# Supplementary note: sequence changes in a minibinder against an HsdR N-terminal domain-containing protein

The target is a type I restriction enzyme HsdR N-terminal domain-containing protein from Bacteroidota.

Target sequence: MQKLNLPEYGFRVKVNPAGRFVLDIFRRKYVLFTPEEEVRQRFAWFLAREMGYPASLMMTEQSLKLNEMTWRCDILVHKPAGFPAVLVECKAPGVRITRETFDQVARYNLVFRVRYLMVTNGLSHYCCRVDFGLQKVVFLEEIPSYDSLE

Starting minibinder, the first working design: MSKKTKKNIKKYKKFMEEAEEVVKLFKEAGFSDEELLEVAAYLSKQFQEKGINFKKLKKKAKKRVKKYADNKNKKSVVEFVKKLLEE

Computed backbone of the complex, before any changes:
């Protein structure tokens, strides 16, 4: 695996004939340990351990299935009142993040309608704030702390 | 986690489940992936703004979506769903 720009968090990994699996503490089950899954797990822990995001308000792998398309949210974060606030899309480290990446996340946000969108490939991490009234987004210089979320 | 926080998280999850059931009716009627997205997005907006009576919406959609799909001069899926919600 490529070296990521995220801390290692000592994940529990098990190996069996079906493959390598990592314990997802947010879903409380073992999931297939792919490069993208490693990014998802490390970024979720980064938010929780470093940026003050309450783990109890974070959910991984939320999705809505439409035909053969799946609208998914890799990490969904809620405000203390219980409303969705942050949508995170995780890519494998070999995937470059482009404007098209954000257009895709914005399409998911047509359904989730959160105020903050994040995209990471484990090497670069981006965040923008969405203003639905003005129909515009503002890119932030860094991933915001939980307490700074509007 | 407070009781209100748990209630709101559960309410949002229920919305996702109900919206998926409605969208499935359009899928079964042969609408495109883009049209399914338009329905889901509109439902999400309405849910956040006004709430949705999904039981009533599903009943109306089950009755009418096939005829709507077969109309070669049909209005957009969003206009169709809006009308179902207004009735």
């Amino acid at each position: 695996m490529q070296k990521l720009n995220l801390p290692e968090y000592g994940f529990r990994v098990k190996v069996n004939p079906a493959g390598r699996f990592v314990l997802d503490i947010f879903r409380r089950k073992y999931v297939l340990f792919t490069p993208e899954e490693e990014v998802r797990q490390r970024f979720a822990w980064f938010l929780a351990r470093e940026m003050g995001y309450p783990a109890s308000l974070m959910m991984t792998e939320q999705s809505l299935k439409l035909n053969e398309m799946t609208w998914r949210c890799d990490i969904l974060v809620h405000k203390p009142a219980g409303f969705p606030a942050v949508l995170v899309e995780c890519k494998a480290p070999g995937v470059r993040i482009t404007r098209e990446t954000f257009d895709q996340v914005a399409r998911y946000n047509l359904v989730f309608r959160v105020r903050y969108l994040m995209v990471t490939n484990g090497l670069s991490h981006y965040c923008c704030r969405v203003d639905f009234g003005l129909q515009k987004v503002v890119f932030l210089e860094e991933i915001p702390s939980y307490d700074s979320l509007e | 986690m407070s009781k209100k926080t748990k209630k709101n998280i559960k309410k949002y999850k229920k919305f996702m489940e109900e919206a998926e059931e409605v969208v499935k009716l359009f899928k079964e009627a042969g609408f495109s992936d883009e049209e399914l997205l338009e329905v889901a997005a509109y439902l999400s907006k309405q849910f956040q703004e006004k709430g949705i009576n999904f039981k009533k919406l599903k009943k109306k959609a089950k009755k009418r979506v096939k005829k709507y799909a077969d109309n070669k001069n049909k209005k957009s899926v969003v206009e169709f769903v809006k009308k179902l919600l207004e009735e």

All structures here are computed models, and whether a change raises, lowers or preserves binding is likewise computed, not measured.

## K13Q

The first candidate replaces lysine 13, in the binder's first helix, with glutamine. The mutation is predicted to leave binding about unchanged, so the working design keeps K13. In the model, K13 lies against target M59, while Q13 makes only slight contact with M59 and Q62. Glutamine gives up the positive charge but stays polar; with so little contact on either side of the swap, a neutral result is plausible.

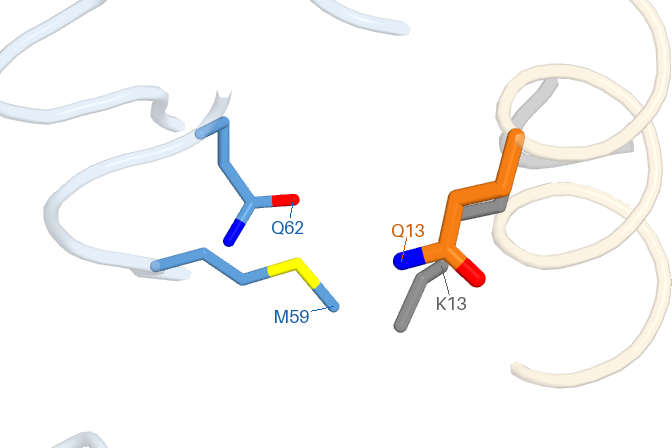
K13Q in close-up, with the old side chain in gray, the new one in orange and target residues M59 and Q62 in blue. Only one of the repeated predictions is pictured each time, with dashes for its possible hydrogen bonds; the description keeps to bonds found in a majority of the models.

## K27G/F54M

This candidate changes K27, near the end of helix 1, to glycine and F54, in helix 3, to methionine. Together the mutations are predicted to strengthen binding, and both enter the working design. K27 rests on target N67, a contact that nearly vanishes with G27. Residue 54 has no steady target contact before or after. Elsewhere, binder E20 gains an H-bond to the backbone of target K65, which may contribute, although D33 loses its H-bond to N67. The pair was not separated, so neither mutation can claim the gain.

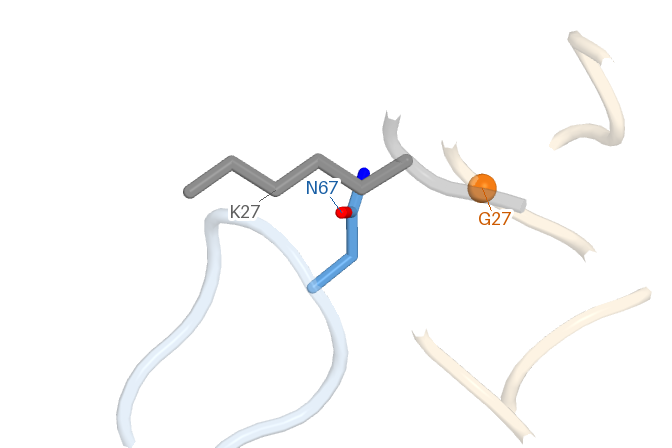
K27G in close-up, with target residue N67.

## V23L/A40L

Two small binder residues, V23 in helix 1 and A40 in helix 2, both become leucine. The model expects much weaker binding, and the working design is unchanged. Before the change, V23 sits against target L66 and A40 against V111. Afterward, neither leucine can be placed reliably, so no new contacts can be read. Added bulk at two points facing the target may be hard to accommodate, but the pair does not show which leucine matters more.

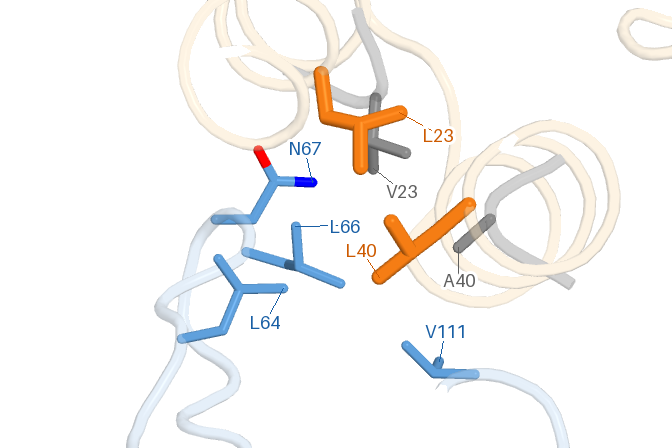
V23L and A40L in close-up, with target residues L64, L66, N67 and V111.

## I9V/D33L

Here I9 in helix 1 is shortened to valine, and D33 in helix 2 becomes leucine. Binding is predicted to weaken, and neither mutation is kept. I9 touches target M59, H78 and G82; V9 retains only H78. L33 keeps the contact D33 had with M69 and adds L66. The smaller valine covers less of the target, a likely cost that the extra leucine contact does not appear to repay. The two effects remain unseparated.

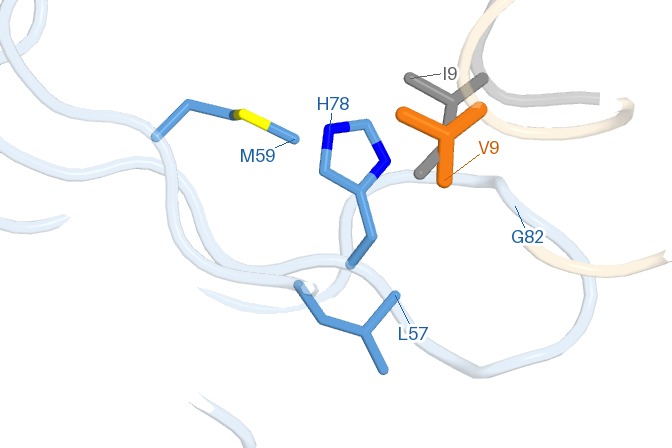
I9V in close-up, with target residues L57, M59, H78 and G82.

## E20N/L37W

This candidate shortens E20 in helix 1 to asparagine and enlarges L37 in helix 2 to tryptophan. It is predicted to weaken binding greatly, so the working design stays as it was. E20 H-bonds to the backbone of target K65; N20 instead H-bonds to the backbone of N67. L37 lies against W71, R107 and L110, whereas W37 meets R107, Y108 and V111. The large aromatic ring may fit poorly where leucine sat, though the asparagine could share the blame.

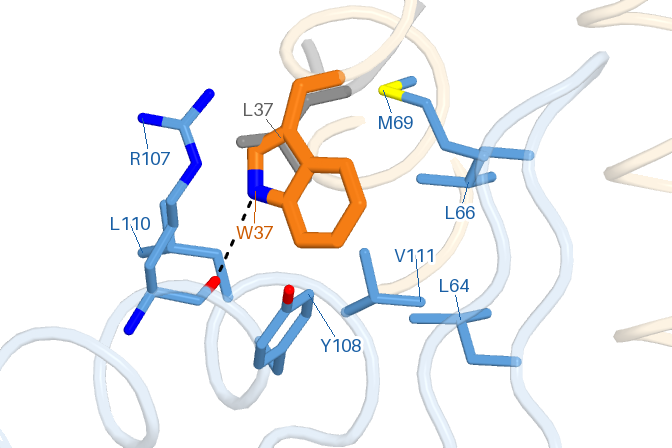
L37W in close-up, with target residues L64, L66, M69, R107, Y108, L110 and V111.

## V23G

V23 is tested alone, with glycine in its place. The mutation is predicted to weaken binding, and V23 remains. Valine's side chain rests on target L66; glycine has no side chain and makes no steady contact with the target. Loss of this small hydrophobic contact is the simplest explanation, and glycine's flexibility within a helix may add to it.

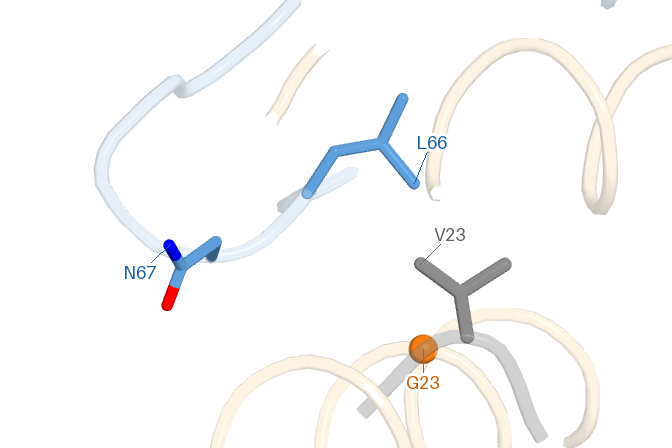
V23G in close-up, with target residues L66 and N67.

## L36F

L36, on helix 2, becomes phenylalanine. Predicted binding falls sharply, and the mutation is dropped. Both the old leucine and the new phenylalanine lie against target N67, so the listed contacts do not explain the size of the loss. Phenylalanine is bulkier and aromatic, but how that causes harm is not visible here.

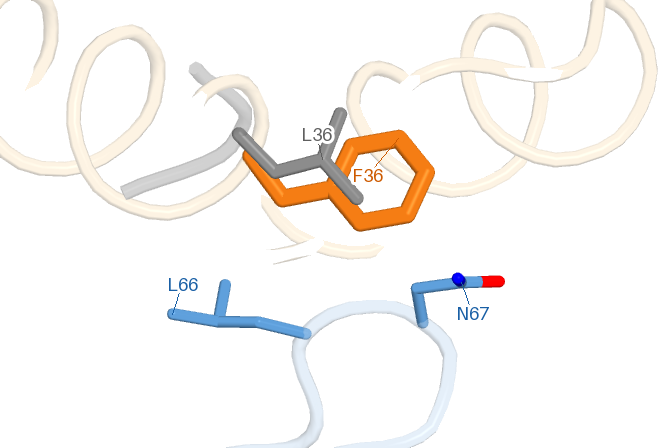
L36F in close-up, with target residues L66 and N67.

## D33N/S44E

Two polar positions on helix 2 change: D33 loses its charge as asparagine, and S44 gains one as glutamate. The candidate is predicted to bind far more weakly, leaving the working design untouched. D33 starts against target M69, while S44 both touches V111 and H-bonds to its backbone. Neither replacement has a dependable modelled position. A larger, charged side chain may suit the S44 site poorly, but D33N could also contribute.

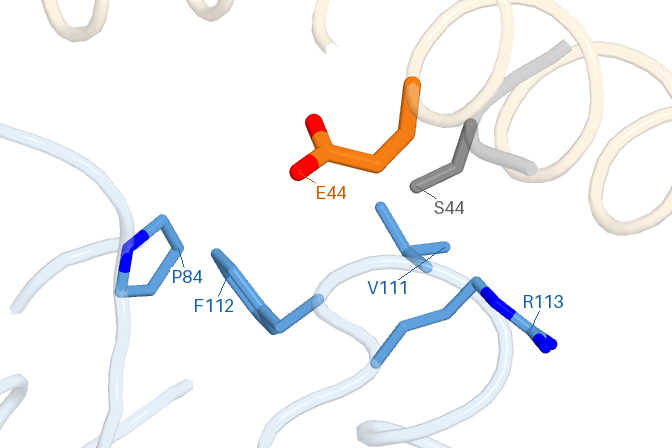
S44E in close-up, with target residues P84, V111, F112 and R113.

## V23Y/A40V

V23 becomes tyrosine and A40 becomes valine, enlarging both positions again. Binding is predicted to weaken greatly, and neither mutation is carried forward. Y23 touches target L64 as well as L66, and V40 reaches L64 and L66 in addition to V111. Meanwhile, the salt bridge between binder E34 and target R107 disappears, as do A41's contact with L110 and S44's packing against V111. The added bulk may disturb the rest of helix 2, outweighing the local gains.

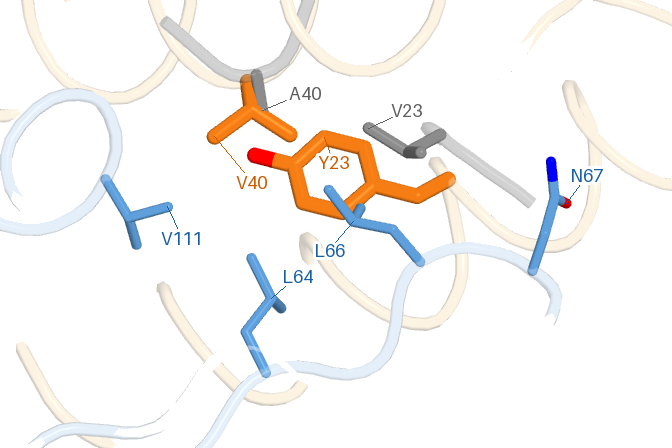
V23Y and A40V in close-up, with target residues L64, L66, N67 and V111.

## M16R/E17K

Neighboring helix 1 residues M16 and E17 become arginine and lysine. This candidate is predicted to strengthen binding, and both mutations join the working design. M16 lies against target L64; R16 keeps that contact and also touches F112. Residue 17 has no steady target contact in either form. Nearby, binder N8 and Y12 gain contact with F83, while A40 loses V111. Arginine's long side chain can cover hydrophobic surface while keeping a charged end, which may suit this site, but the gain belongs to the pair.

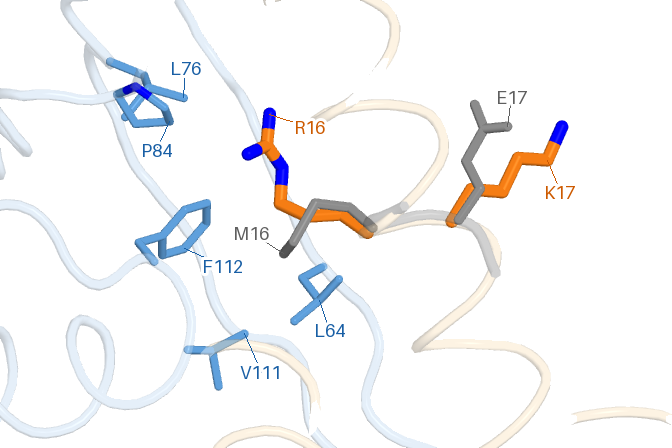
M16R and E17K in close-up, with target residues L64, L76, P84, V111 and F112.

## N8L/Y12M

On helix 1, N8 becomes leucine and Y12 becomes methionine. The prediction is a large loss of binding, so N8 and Y12 stay. N8 H-bonds to the backbone of target A81 and touches G82 and F83; L8 keeps the two contacts but not the H-bond, which a leucine side chain cannot make. Y12 and M12 both lie against F83 and P84. The missing H-bond is a likely contributor, though the loss of tyrosine's aromatic ring cannot be excluded.

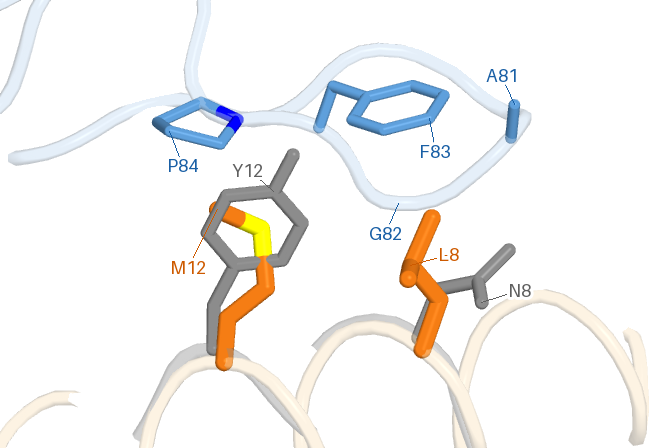
N8L and Y12M in close-up, with target residues A81, G82, F83 and P84.

## I9L

I9 is changed alone, to leucine, a side chain of equal size but different branching. It is predicted to weaken binding, and the isoleucine is retained. I9 touches target M59, H78 and G82, whereas L9 touches L57 and H78. Contacts from binder T5 to A81 and N8 to F83 also fade. The different shape may fit this patch less well, even though hydrophobicity is preserved.

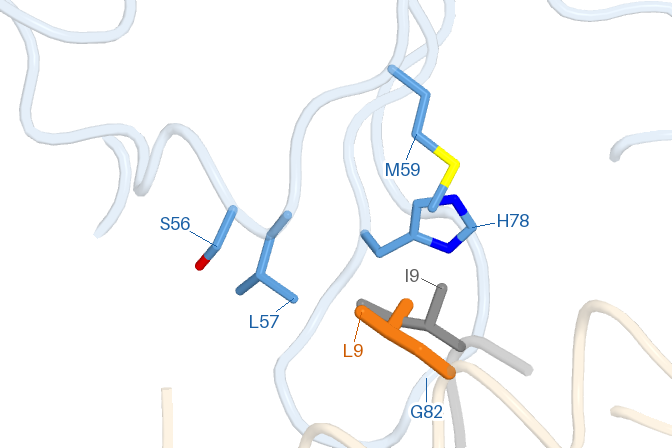
I9L in close-up, with target residues S56, L57, M59, H78 and G82.

## D33E/L37Y

Helix 2 receives a longer acid at D33, glutamate, and an aromatic residue at L37, tyrosine. Weaker binding is predicted, and the working design does not change. E33 still lies against target M69. Y37 keeps L37's contacts with W71 and L110 and adds L66 and R107. More contacts therefore do not bring stronger predicted binding, and the contacts do not reveal why.

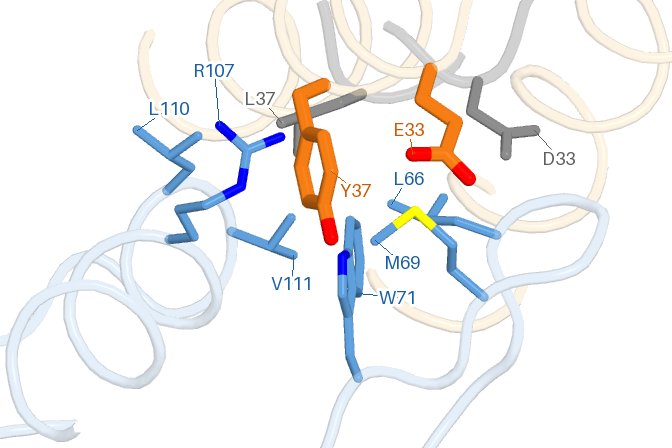
D33E and L37Y in close-up, with target residues L66, M69, W71, R107, L110 and V111.

## E20R/L37V

This candidate reverses the charge at E20 with arginine and trims L37 to valine. Binding is predicted to weaken, so both original residues stay. R20 still touches target L64 and K65 but loses E20's H-bond to the K65 backbone. V37 keeps W71, gains M69 and loses L110. The lost H-bond and the shorter hydrophobic side chain are both plausible costs, which this pair cannot rank.

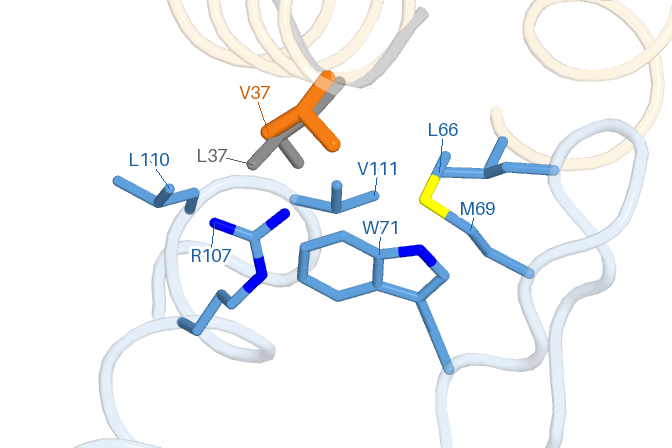
L37V in close-up, with target residues L66, M69, W71, R107, L110 and V111.

## L36I/S44L

On helix 2, L36 becomes isoleucine and S44 becomes leucine. The predicted result is far weaker binding, and neither mutation is adopted. L36 begins against target N67; S44 touches V111 and R113 and H-bonds to the V111 backbone. The model cannot settle either new side chain against the target. Leucine cannot replace serine's side-chain H-bond, a probable part of the loss, but L36I may also matter.

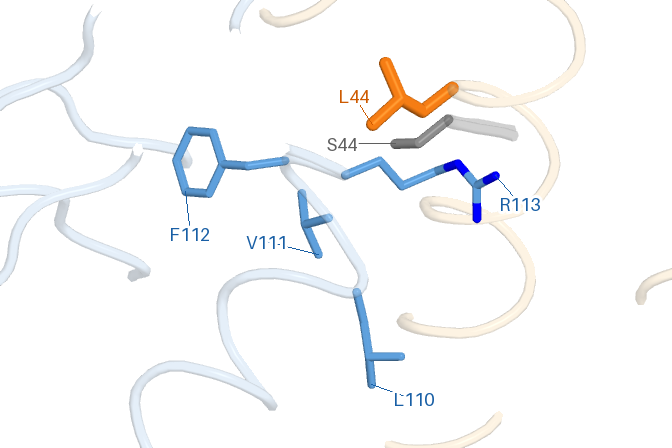
S44L in close-up, with target residues L110, V111, F112 and R113.

## M1F/A41L

M1, in the loop at the binder's start, becomes phenylalanine, and A41 in helix 2 becomes leucine. The candidate is predicted to weaken binding greatly and is set aside. M1 has only marginal contact with target S56 and L57, while A41 lies against L110. Neither new side chain has a trustworthy placement. Leucine may be too large for alanine's position, but this remains an inference from a paired change.

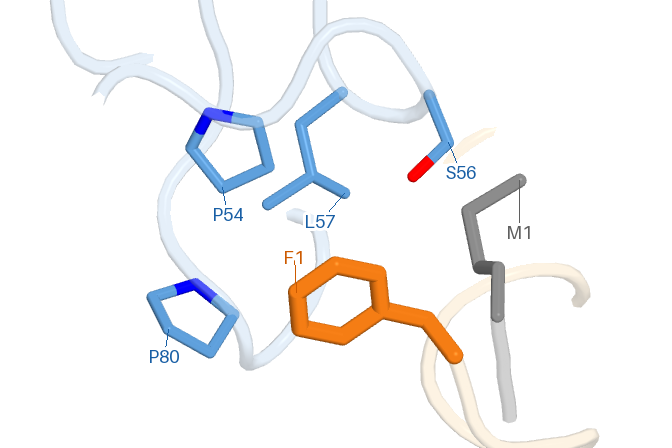
M1F in close-up, with target residues P54, S56, L57 and P80.

## E20P

E20 is replaced alone, by proline. Binding is predicted to weaken greatly, and E20 is kept. Glutamate touches target L64 and K65 and H-bonds to the K65 backbone; P20 retains only L64. Proline cannot make that side-chain H-bond and tends to disrupt helices, so both local contact and helix shape may suffer.

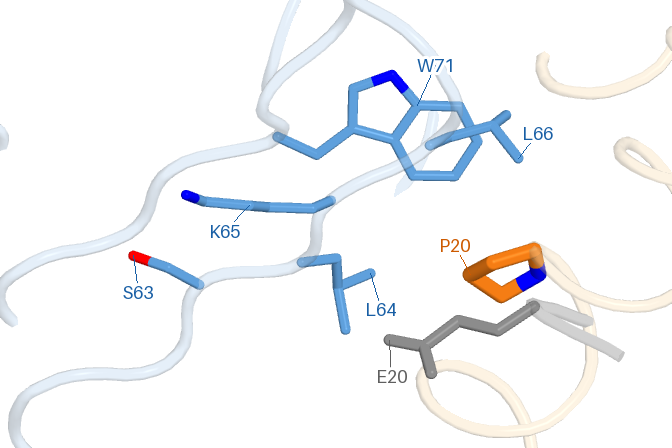
E20P in close-up, with target residues S63, L64, K65, L66 and W71.

## R16L/G27F

Two positions already altered in the working design change again: R16 to leucine and G27 to phenylalanine. Much weaker binding is predicted, so R16 and G27 remain. R16 touches target L64 and F112, but L16 reaches only F112. F27 rests on N67, where G27 made little contact. Binder T5 and Y12 also lose contacts with A81 and F83. Leucine's shorter reach may cost coverage at L64, while the share due to the bulky phenylalanine is unknown.

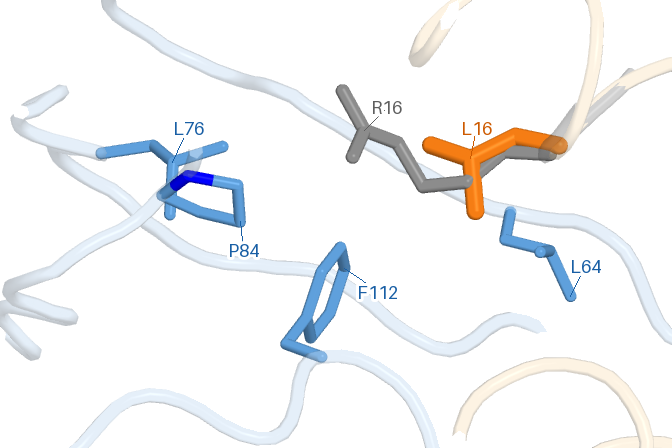
R16L in close-up, with target residues L64, L76, P84 and F112.

## K13Q, on the current background

Lysine 13 is again replaced by glutamine, now alongside G27, M54, R16 and K17. This time the mutation is predicted to strengthen binding, and Q13 enters the working design. K13 lies against target M59; Q13 instead H-bonds to Q62. That polar pairing may account for the gain. The same mutation was neutral in the starting sequence, where Q13 made only slight contact, so its value appears to depend on its surroundings.

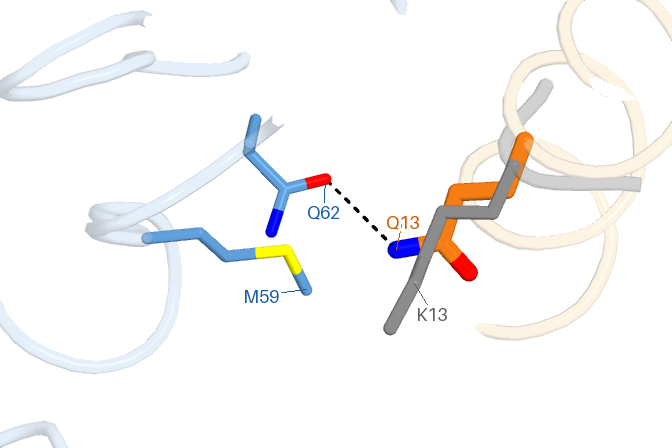
K13Q in close-up on the later background, with target residues M59 and Q62.

## The final design

The best design carries K13Q, M16R, E17K, K27G and F54M, and is predicted to bind far more strongly than the starting minibinder.

Final sequence: MSKKTKKNIKKYQKFRKEAEEVVKLFGEAGFSDEELLEVAAYLSKQFQEKGINMKKLKKKAKKRVKKYADNKNKKSVVEFVKKLLEE

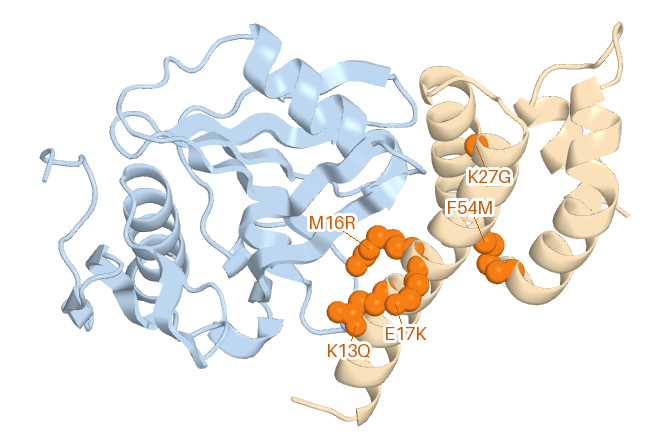
The whole final complex, with the target in pale blue, the binder in pale orange and the side chains that differ from the start as orange spheres.

## What this target wants from a binder

The predictions favor two binder helices that combine snug hydrophobic contacts with well-placed polar ones. On helix 1, I9 suits the target's M59, H78 and G82: leucine alone weakens predicted binding, and valine does no better in a pair. V23 provides a small hydrophobic contact at L66. Removing its side chain is costly, and both larger replacements fail, though only alongside changes at A40.

Polar side chains matter where they meet the target's backbone. E20 is best left as glutamate: asparagine, arginine and proline all lose the H-bond to K65, and all accompany weaker predicted binding, with only proline tested alone. N8 at A81 and S44 at V111 look similarly valuable, but their evidence comes from pairs. At position 13, glutamine helps once it can H-bond to Q62. Arginine at 16 is favored near L64 and F112, with the caution that it was never tested alone.

On helix 2, leucine is the safest choice at 36 and 37. Phenylalanine at 36 is strongly disfavored by itself; the other replacements at these sites also fail, but in pairs. Small alanines at 40 and 41 and aspartate at 33 are likewise best kept, with the same doubt. T5, E34, K45 and Q48 contact the target in the final model but were never varied, so their importance is untested.

The predictions advise against adding bulk merely to gain contacts, giving up H-bonds to the target's backbone, or placing proline within helix 1.